Mutations in a nanobody against a head decoration protein

The binder covered a largely nonpolar patch of strands and neighboring loops on its target, a head decoration protein from an Ignavibacteriota bacterium. All structures and effects on binding below came from computation, and none was measured.

Target sequence: MSVNPTYNPLNRRAIKFTEDVGRFKFVGYDGKKTGDGELAAGVTEHSFNNGDDGSVITAGTALMMIKAQLTAGTLLKSDLAGDAIAAVQTGDFVLAVLPQDVSANTLAEIELAKFKL

Starting nanobody: QVQLVESGGGLVQAGGSLRLSCAASGNISSMNVVGWYRQTPGSQRELVATITNFYKSSAGNTNYVDSVKGRFTISGDNAKNTVYLQMSSLKPEDTAVYYCNLLQIDPSYGRVSAYWGQGTQVTVSS

The two are predicted to dock like this:
Amino acid sequence: MSVNPTYNPLNRRAIKFTEDVGRFKFVGYDGKKTGDGELAAGVTEHSFNNGDDGSVITAGTALMMIKAQLTAGTLLKSDLAGDAIAAVQTGDFVLAVLPQDVSANTLAEIELAKFKL
Amino acid sequence: QVQLVESGGGLVQAGGSLRLSCAASGNISSMNVVGWYRQTPGSQRELVATITNFYKSSAGNTNYVDSVKGRFTISGDNAKNTVYLQMSSLKPEDTAVYYCNLLQIDPSYGRVSAYWGQGTQVTVSS
Repeated sequence: MSVNPTYNPLNRRAIKFTEDVGRFKFVGYDGKKTGDGELAAGVTEHSFNNGDDGSVITAGTALMMIKAQLTAGTLLKSDLAGDAIAAVQTGDFVLAVLPQDVSANTLAEIELAKFKL
Repeated sequence: QVQLVESGGGLVQAGGSLRLSCAASGNISSMNVVGWYRQTPGSQRELVATITNFYKSSAGNTNYVDSVKGRFTISGDNAKNTVYLQMSSLKPEDTAVYYCNLLQIDPSYGRVSAYWGQGTQVTVSS
């Protein structure tokens, strides 16, 4: 496979990484993968090591691996590993909205938006 | 600039049904989330259901908390800027003030504008 889906990052911010973080992960303001239902600063476009000064996408769209089959309009939060899963409970921080139906185990474009349920 | 008005609350016996309405006025974005929340005295508002609207979709994505799945249905009528919560098989535990919430999403800056209605009381007698 030689082509990733397209996406449209509209803003980025610097982050000092405080652990190793792979690409396509939600990252907190503390430079770690975002925990379950927690607020993220943004999404990694590249892998970073502990101690790196790197960046995350904060606005527009980003790519993330969607592990489950989900439908357009699903509200997304971080799981314990910084991966996107459906947000369904009071107190979950929503970090993105899924703009299209996605089959399980698909790298997909997501619309970044932040709010708490 | 956006106002929400809930209606349809009232007193009903356990096992009964009610339909709540949330009418929105003002400039409504094509990318939004409408939620129904409920609150009892001394507690935080809790989520009940959401419907997510995309500007090209005629049907919204819905989500429900476990305690209401199979009993409550959220739906929208975009022509009327109104969202409904159909409540069936009501239980005394469903007694609360029900609030409509509109989140207008501008993903370009991660900006979300929140609007709340005044609430409508639902009372389910045993």

Residues were numbered sequentially along each chain, without an antibody numbering scheme. At the start, the binder's CDR1 lay against target Leu75, Val97 and Glu111. CDR2 met target Gly73, Val97 and Pro99, and CDR3 reached target Gly60 and Phe115. Framework residues touched target Thr71 to Gly73, Val88, Thr90 and Leu117. Each variant carried two mutations in the binder and was compared with the parent, the best design up to that point.

Variant 1. Serine 57 to tyrosine and leucine 103 to histidine on the binder: predicted binding rose over the parent. In CDR2, Ser57 had made no lasting contact, whereas the tyrosine reached target Pro99, a natural partner for an aromatic ring. In CDR3, His103 rested against target Phe115 as the leucine had. Binder Val33 also gained contact with Phe115, and binder Val112 with target Ala113. The broader packing may explain the gain, though neither mutation could be credited alone. This variant became the parent.

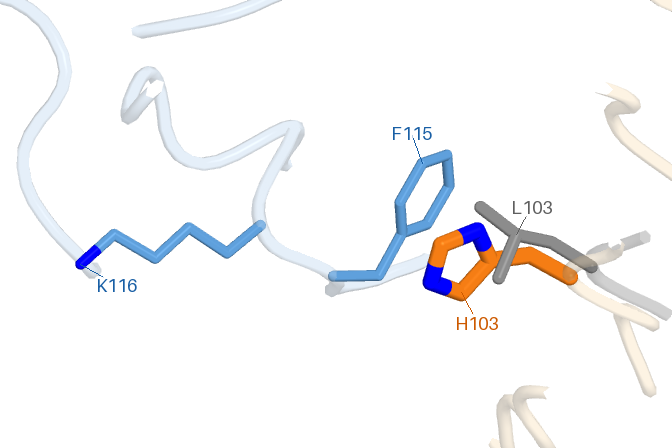
Leucine 103 to histidine beside target Phe115 and Lys116, with the old side chain gray, the new one orange and target residues blue. In every panel, a dashed line is a polar contact in that particular model; the text counts only contacts that most of the models share.

Variant 2. With isoleucine 105 to tyrosine and glycine 110 to leucine, both in CDR3, predicted recognition of the target was far poorer than in the parent. Ile105 had lain against target Ala113, and Gly110 had grazed target Ala59, Leu112 and Lys114. The variant could not be placed reliably, so its contacts were unknown. Added bulk may have crowded the interface, or the loop may have needed glycine's backbone freedom.

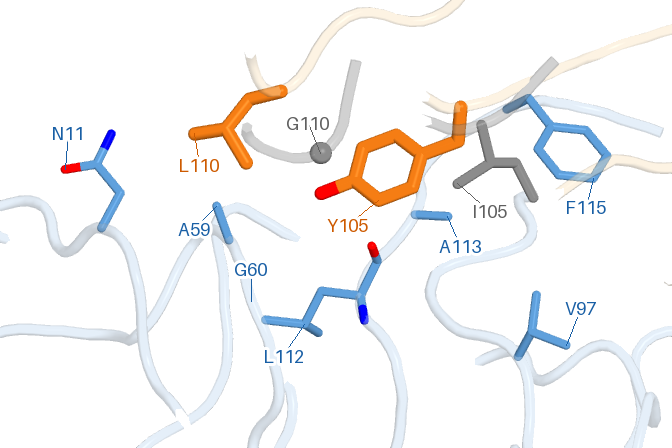
Isoleucine 105 to tyrosine and glycine 110 to leucine, laid onto the parent's pose, near target Ala59, Val97, Leu112, Ala113 and Phe115.

Variant 3. Next to the parent, the variant with valine 33 to threonine and glycine 110 to lysine was predicted to bind much worse. Val33, in CDR1, had sat against target Leu75 and Phe115. Threonine has a similar shape but would bring a hydroxyl into that greasy spot, while Lys110 would add length and positive charge near target Lys114. No trustworthy pose emerged to distinguish these explanations.

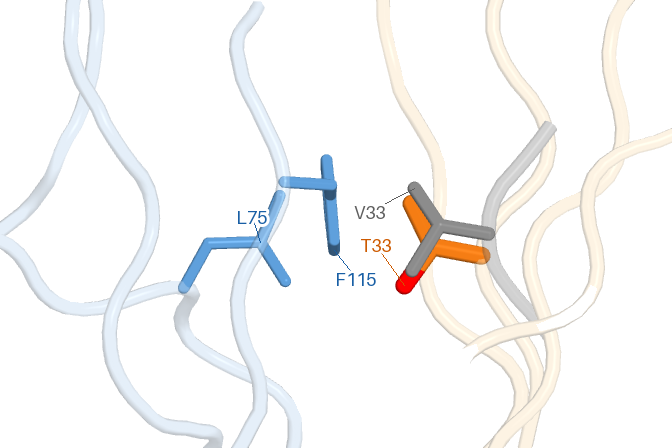
Valine 33 to threonine beside target Leu75 and Phe115.

Variant 4. Valine 33 to leucine and tyrosine 109 to histidine: modelled binding fell below that of the parent. Leu33 kept both target partners, Leu75 and Phe115, and His109 in CDR3 skimmed target Ala59 as the tyrosine had. The contacts therefore did not explain the loss. Leucine branches farther from the backbone than valine and may have fitted less comfortably.

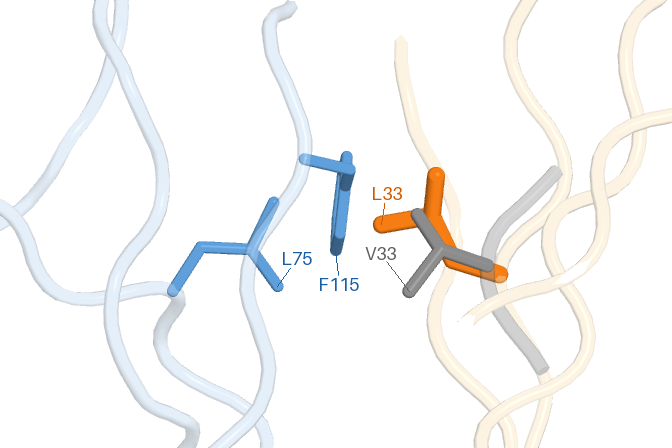
Valine 33 to leucine beside target Leu75 and Phe115.

Variant 5. In the variant with valine 33 to arginine and glycine 110 to tyrosine, expected recognition was far weaker than in the parent. Its position on the target was uncertain. Arginine would put a long, charged side chain where valine had met target Leu75 and Phe115. Gly110 had also now been replaced three ways, each time with a large loss, although always alongside another suspect mutation.

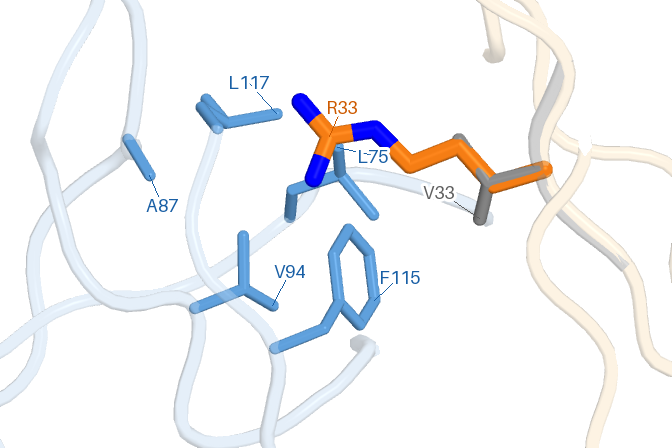
Valine 33 to arginine, laid onto the parent's pose, among target Leu75, Ala87, Val94, Phe115 and Leu117.

Variant 6. Compared with the parent, the variant with threonine 52 to isoleucine and phenylalanine 54 to leucine, both in CDR2, was predicted to bind worse. Thr52 had hydrogen-bonded to the backbone of target Gly73. Isoleucine, lacking the hydroxyl, lost that bond while touching Gly73 and target Val97. Phe54 had leaned on target Val97 and Glu111, but the smaller leucine only brushed the surface. Either the missing bond or the looser packing could have been responsible.

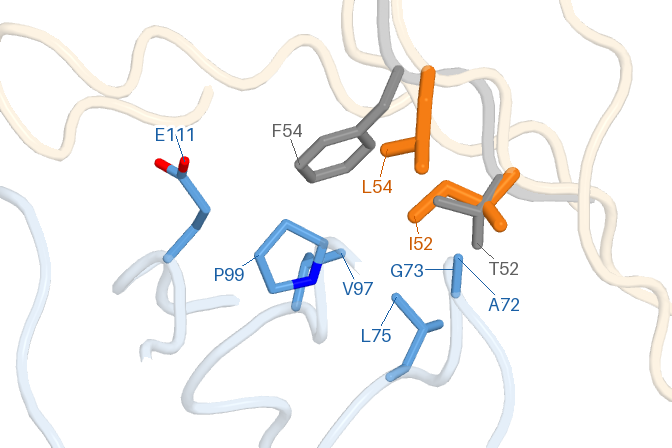
Threonine 52 to isoleucine and phenylalanine 54 to leucine near target Ala72, Gly73, Val97, Pro99 and Glu111.

Variant 7. Threonine 52 to methionine and isoleucine 105 to phenylalanine: computed binding dropped far below that of the parent. Met52 touched target Gly73 and Val97 but again gave up the hydrogen bond. Phe105 spread from target Ala113 onto Val97 and Phe115. Binder Phe54 traded Val97 for Gly73, and binder Met31 lost target Glu111. Both larger side chains reached Val97 and may have displaced their neighbors.

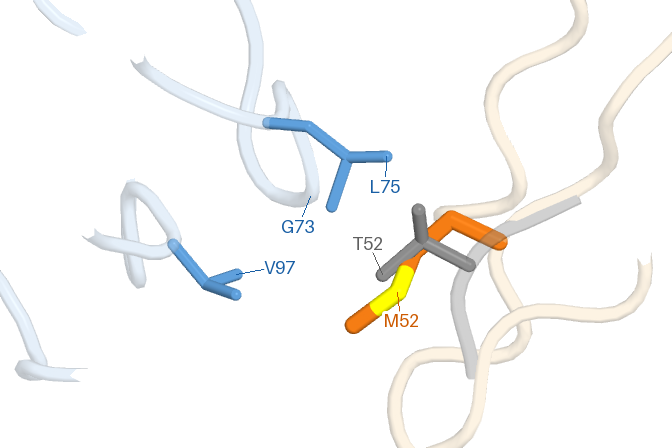
Threonine 52 to methionine near target Gly73, Leu75 and Val97.

Variant 8. With valine 33 to isoleucine and tyrosine 57 to aspartate, predicted recognition was about equal to the parent's, and the parent was kept. Ile33, nonpolar and beta-branched like valine, held on to target Leu75 and Phe115. Asp57 lost the contact with target Pro99, and binder Val112 slipped off Phe115. Unless the mutations offset each other, isoleucine was tolerated and the Tyr57 ring contributed little.

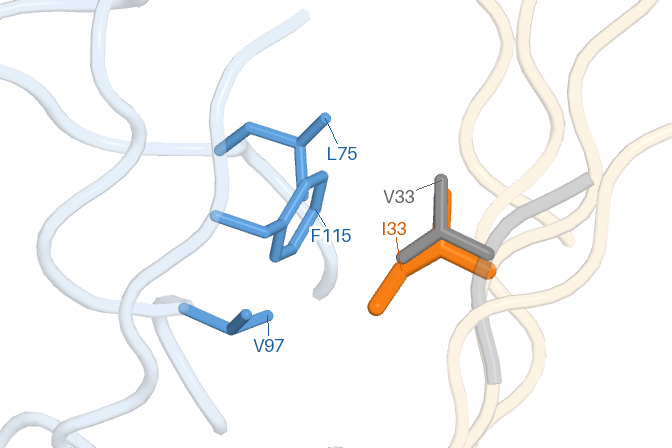
Valine 33 to isoleucine beside target Leu75, Val97 and Phe115.

Variant 9. Next to the parent, the variant with valine 33 to leucine and histidine 103 to phenylalanine was expected to bind less well. Leu33 still met target Leu75 and Phe115, and Phe103 still met Phe115, but binder Val112 lost target Ala113. This second decline with Leu33 suggested that its shape suited the site poorly, and left the effect of Phe103 unclear.

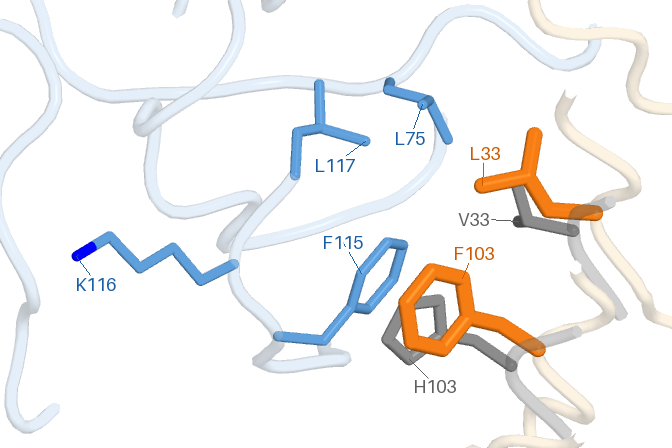
Valine 33 to leucine and histidine 103 to phenylalanine near target Leu75, Phe115, Lys116 and Leu117.

Variant 10. Methionine 31 to glycine and isoleucine 105 to tyrosine: predicted binding was sharply down on the parent. Removing the Met31 side chain from CDR1 ended its contact with target Glu111. Tyr105 left target Ala113 for Leu75, Val97 and Phe115, the binder shifted, and its Val112 also lost Ala113. The ring found more partners than isoleucine had, but possibly only at the cost of a poorer overall fit.

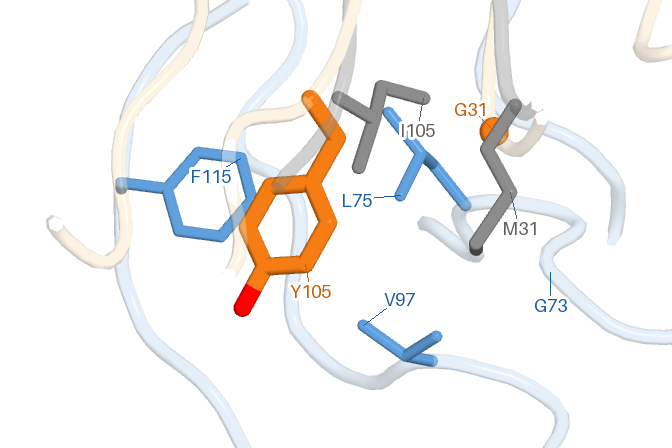
Isoleucine 105 to tyrosine and methionine 31 to glycine, with the parent laid onto the new pose, near target Gly73, Leu75, Val97 and Phe115.

Variant 11. In the variant with tyrosine 57 to asparagine and valine 112 to threonine, modelled recognition roughly matched the parent's. Asn57 touched target Ala72 instead of Pro99. In CDR3, Thr112 kept target Phe115 and exchanged contact with Ala113 for a hydrogen bond to the backbone of Lys114. A hydroxyl was probably acceptable here because it found a partner. Neither mutation was carried forward.

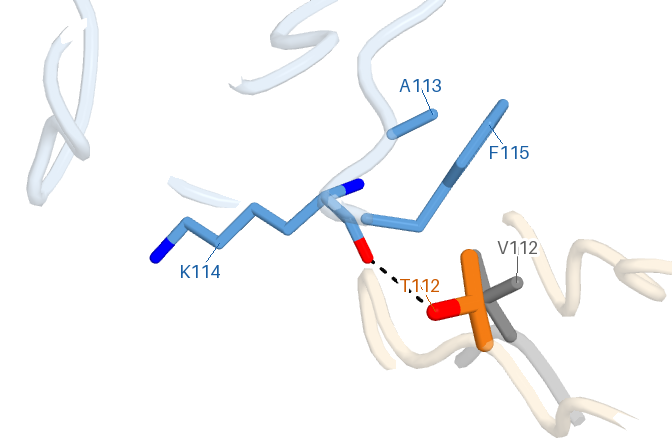
Valine 112 to threonine beside target Ala113, Lys114 and Phe115.

Variant 12. Relative to the parent, the variant with phenylalanine 54 to tryptophan and serine 108 to leucine was predicted to bind about equally well. Trp54 kept target Val97 and Glu111 and added Pro99, so there seemed to be room for a larger ring. In CDR3, Ser108 had only skirted target Leu10 and Ala59, and the leucine merely grazed Leu10. The parent stayed.

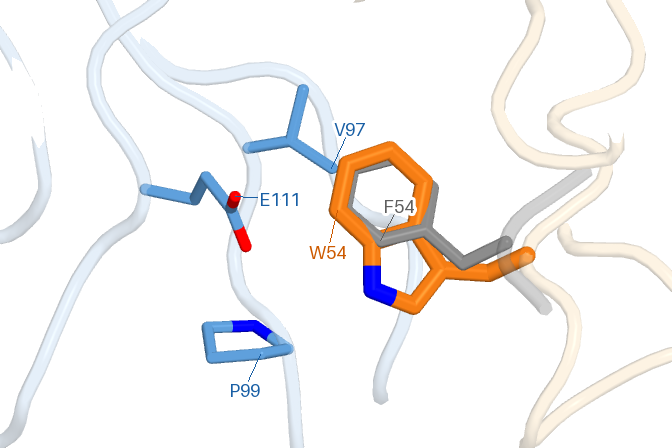
Phenylalanine 54 to tryptophan beside target Val97, Pro99 and Glu111.

Variant 13. Isoleucine 105 to phenylalanine and serine 108 to asparagine: expected binding was lower than for the parent. Phe105 again added target Val97 and Phe115 to its contact with Ala113, while Asn108 stayed at the fringe near target Leu10. Every variant with a ring at 105 had now lost ground, which suggested a poor fit despite the extra contacts.

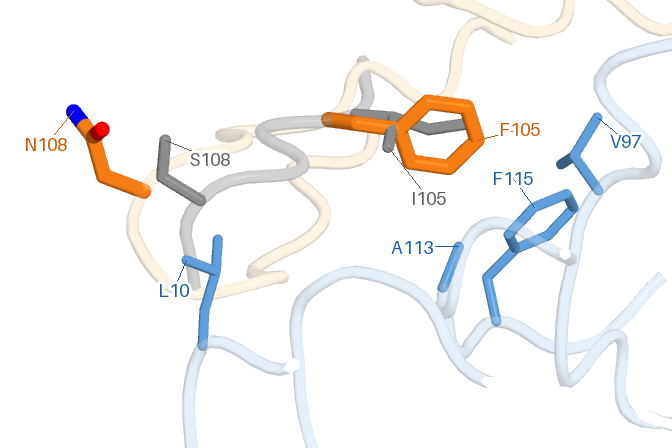
Isoleucine 105 to phenylalanine and serine 108 to asparagine near target Leu10, Val97, Ala113 and Phe115.

Variant 14. With glutamine 104 to aspartate and proline 107 to leucine, both in CDR3, predicted recognition improved over the parent. Neither residue at 104 made a persistent target contact. Leu107 lay against target Glu111 as proline had, but lost the backbone hydrogen bond to target Gly60. Binder Phe54 gained target Ala72 and Gly73, while binder Met31 lost Glu111. These contacts offered no clear explanation, though removing proline's constraint may have let the loop settle better. This variant became the parent.

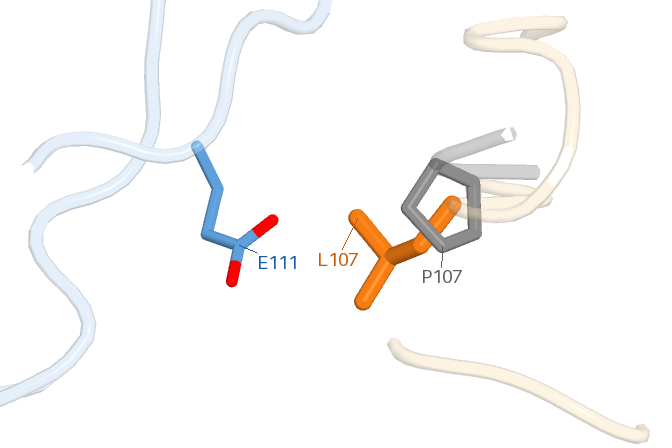
Proline 107 to leucine beside target Glu111.

Variant 15. Next to the new parent, the variant with isoleucine 105 to valine and serine 108 to aspartate was predicted to bind worse. Val105 still touched target Ala113, and Asp108 brushed target Leu10 as serine had. With the partners unchanged, the cause was uncertain. Valine may have underfilled the space, or the charge may have been unwelcome beside a leucine.

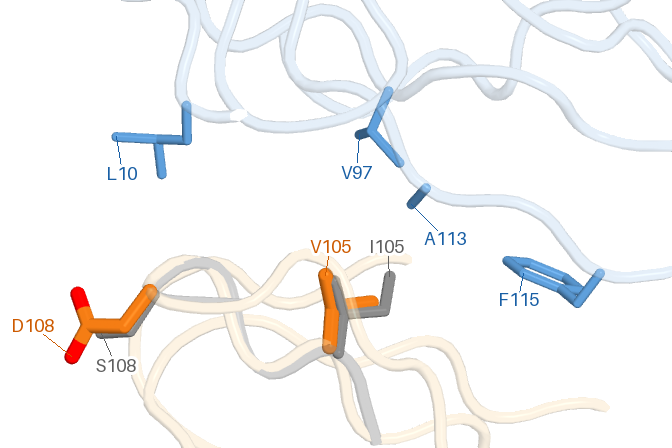
Isoleucine 105 to valine and serine 108 to aspartate near target Leu10, Val97, Ala113 and Phe115.

Variant 16. Methionine 31 to leucine and histidine 103 to leucine: computed binding fell far short of the parent's. Met31 had rested on target Val97 and His103 on target Phe115, but the variant had no dependable pose. Leu103 had reached Phe115 in the starting design, so reverting to it need not have been the whole cause. Branched leucine may also have been a poor substitute for flexible methionine.

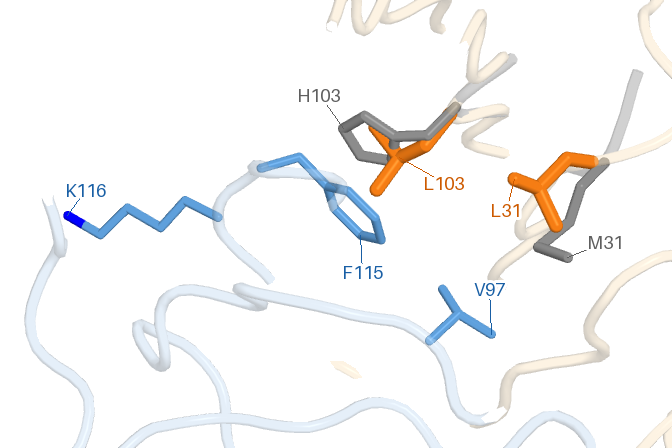
Histidine 103 to leucine and methionine 31 to leucine, laid onto the parent's pose, near target Val97, Phe115 and Lys116.

Variant 17. In the variant with valine 33 to phenylalanine and isoleucine 105 to valine, predicted recognition was far poorer than in the parent. The binder could not be positioned with confidence. Val105 had accompanied a milder loss in variant 15, so suspicion fell mainly on Phe33, whose ring was probably too large for the space valine had filled against target Leu75 and Phe115.

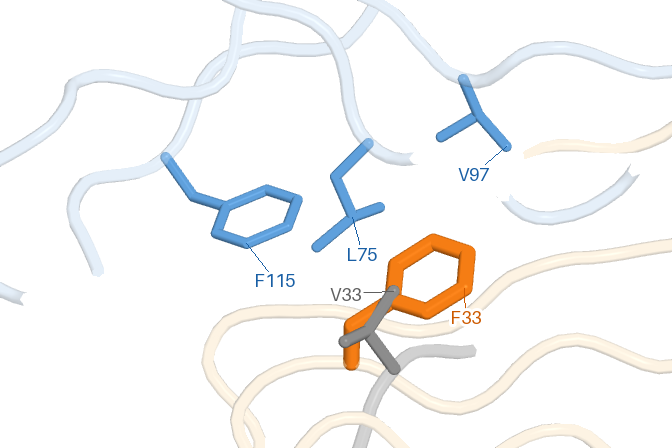
Valine 33 to phenylalanine beside target Leu75, Val97 and Phe115.

The best design was variant 14, which carried serine 57 to tyrosine, leucine 103 to histidine, glutamine 104 to aspartate and proline 107 to leucine. It was predicted to bind far better than the starting nanobody, with a confidently modelled interface.

Final nanobody: QVQLVESGGGLVQAGGSLRLSCAASGNISSMNVVGWYRQTPGSQRELVATITNFYKYSAGNTNYVDSVKGRFTISGDNAKNTVYLQMSSLKPEDTAVYYCNLHDIDLSYGRVSAYWGQGTQVTVSS

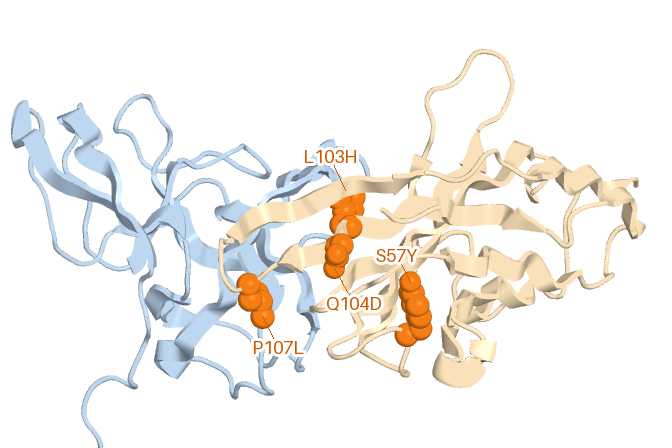
The whole final complex, with the target pale blue, the binder pale orange and the side chains that differ from the start as orange spheres.

Because mutations came in pairs, preferences at single positions remained inferences. The predictions favored closely fitted side chains over added bulk on the patch formed by target Leu75, Val97, Ala113 and Phe115. On the binder, that meant valine or isoleucine at 33, methionine at 31, isoleucine at 105, and valine or threonine at 112. His103 against target Phe115 and Leu107 against target Glu111 each arrived in a pair that improved predicted binding, the latter with Asp104.

Around target Gly73, the predictions favored binder Thr52 for its hydrogen bond and an aromatic ring at 54, while position 57 accepted varied side chains. The framework supplied further contacts that were never varied: Asn61 hydrogen-bonded to target Thr71 and Ala72, Leu47 bonded through its backbone to target Thr90, Asn63 met target Val88, and Tyr37 met target Leu117. The predictions argued for avoiding leucine and polar, charged or aromatic residues at binder position 33, rings or a shorter side chain at 105, nonpolar replacements for Thr52, and large side chains in place of Gly110.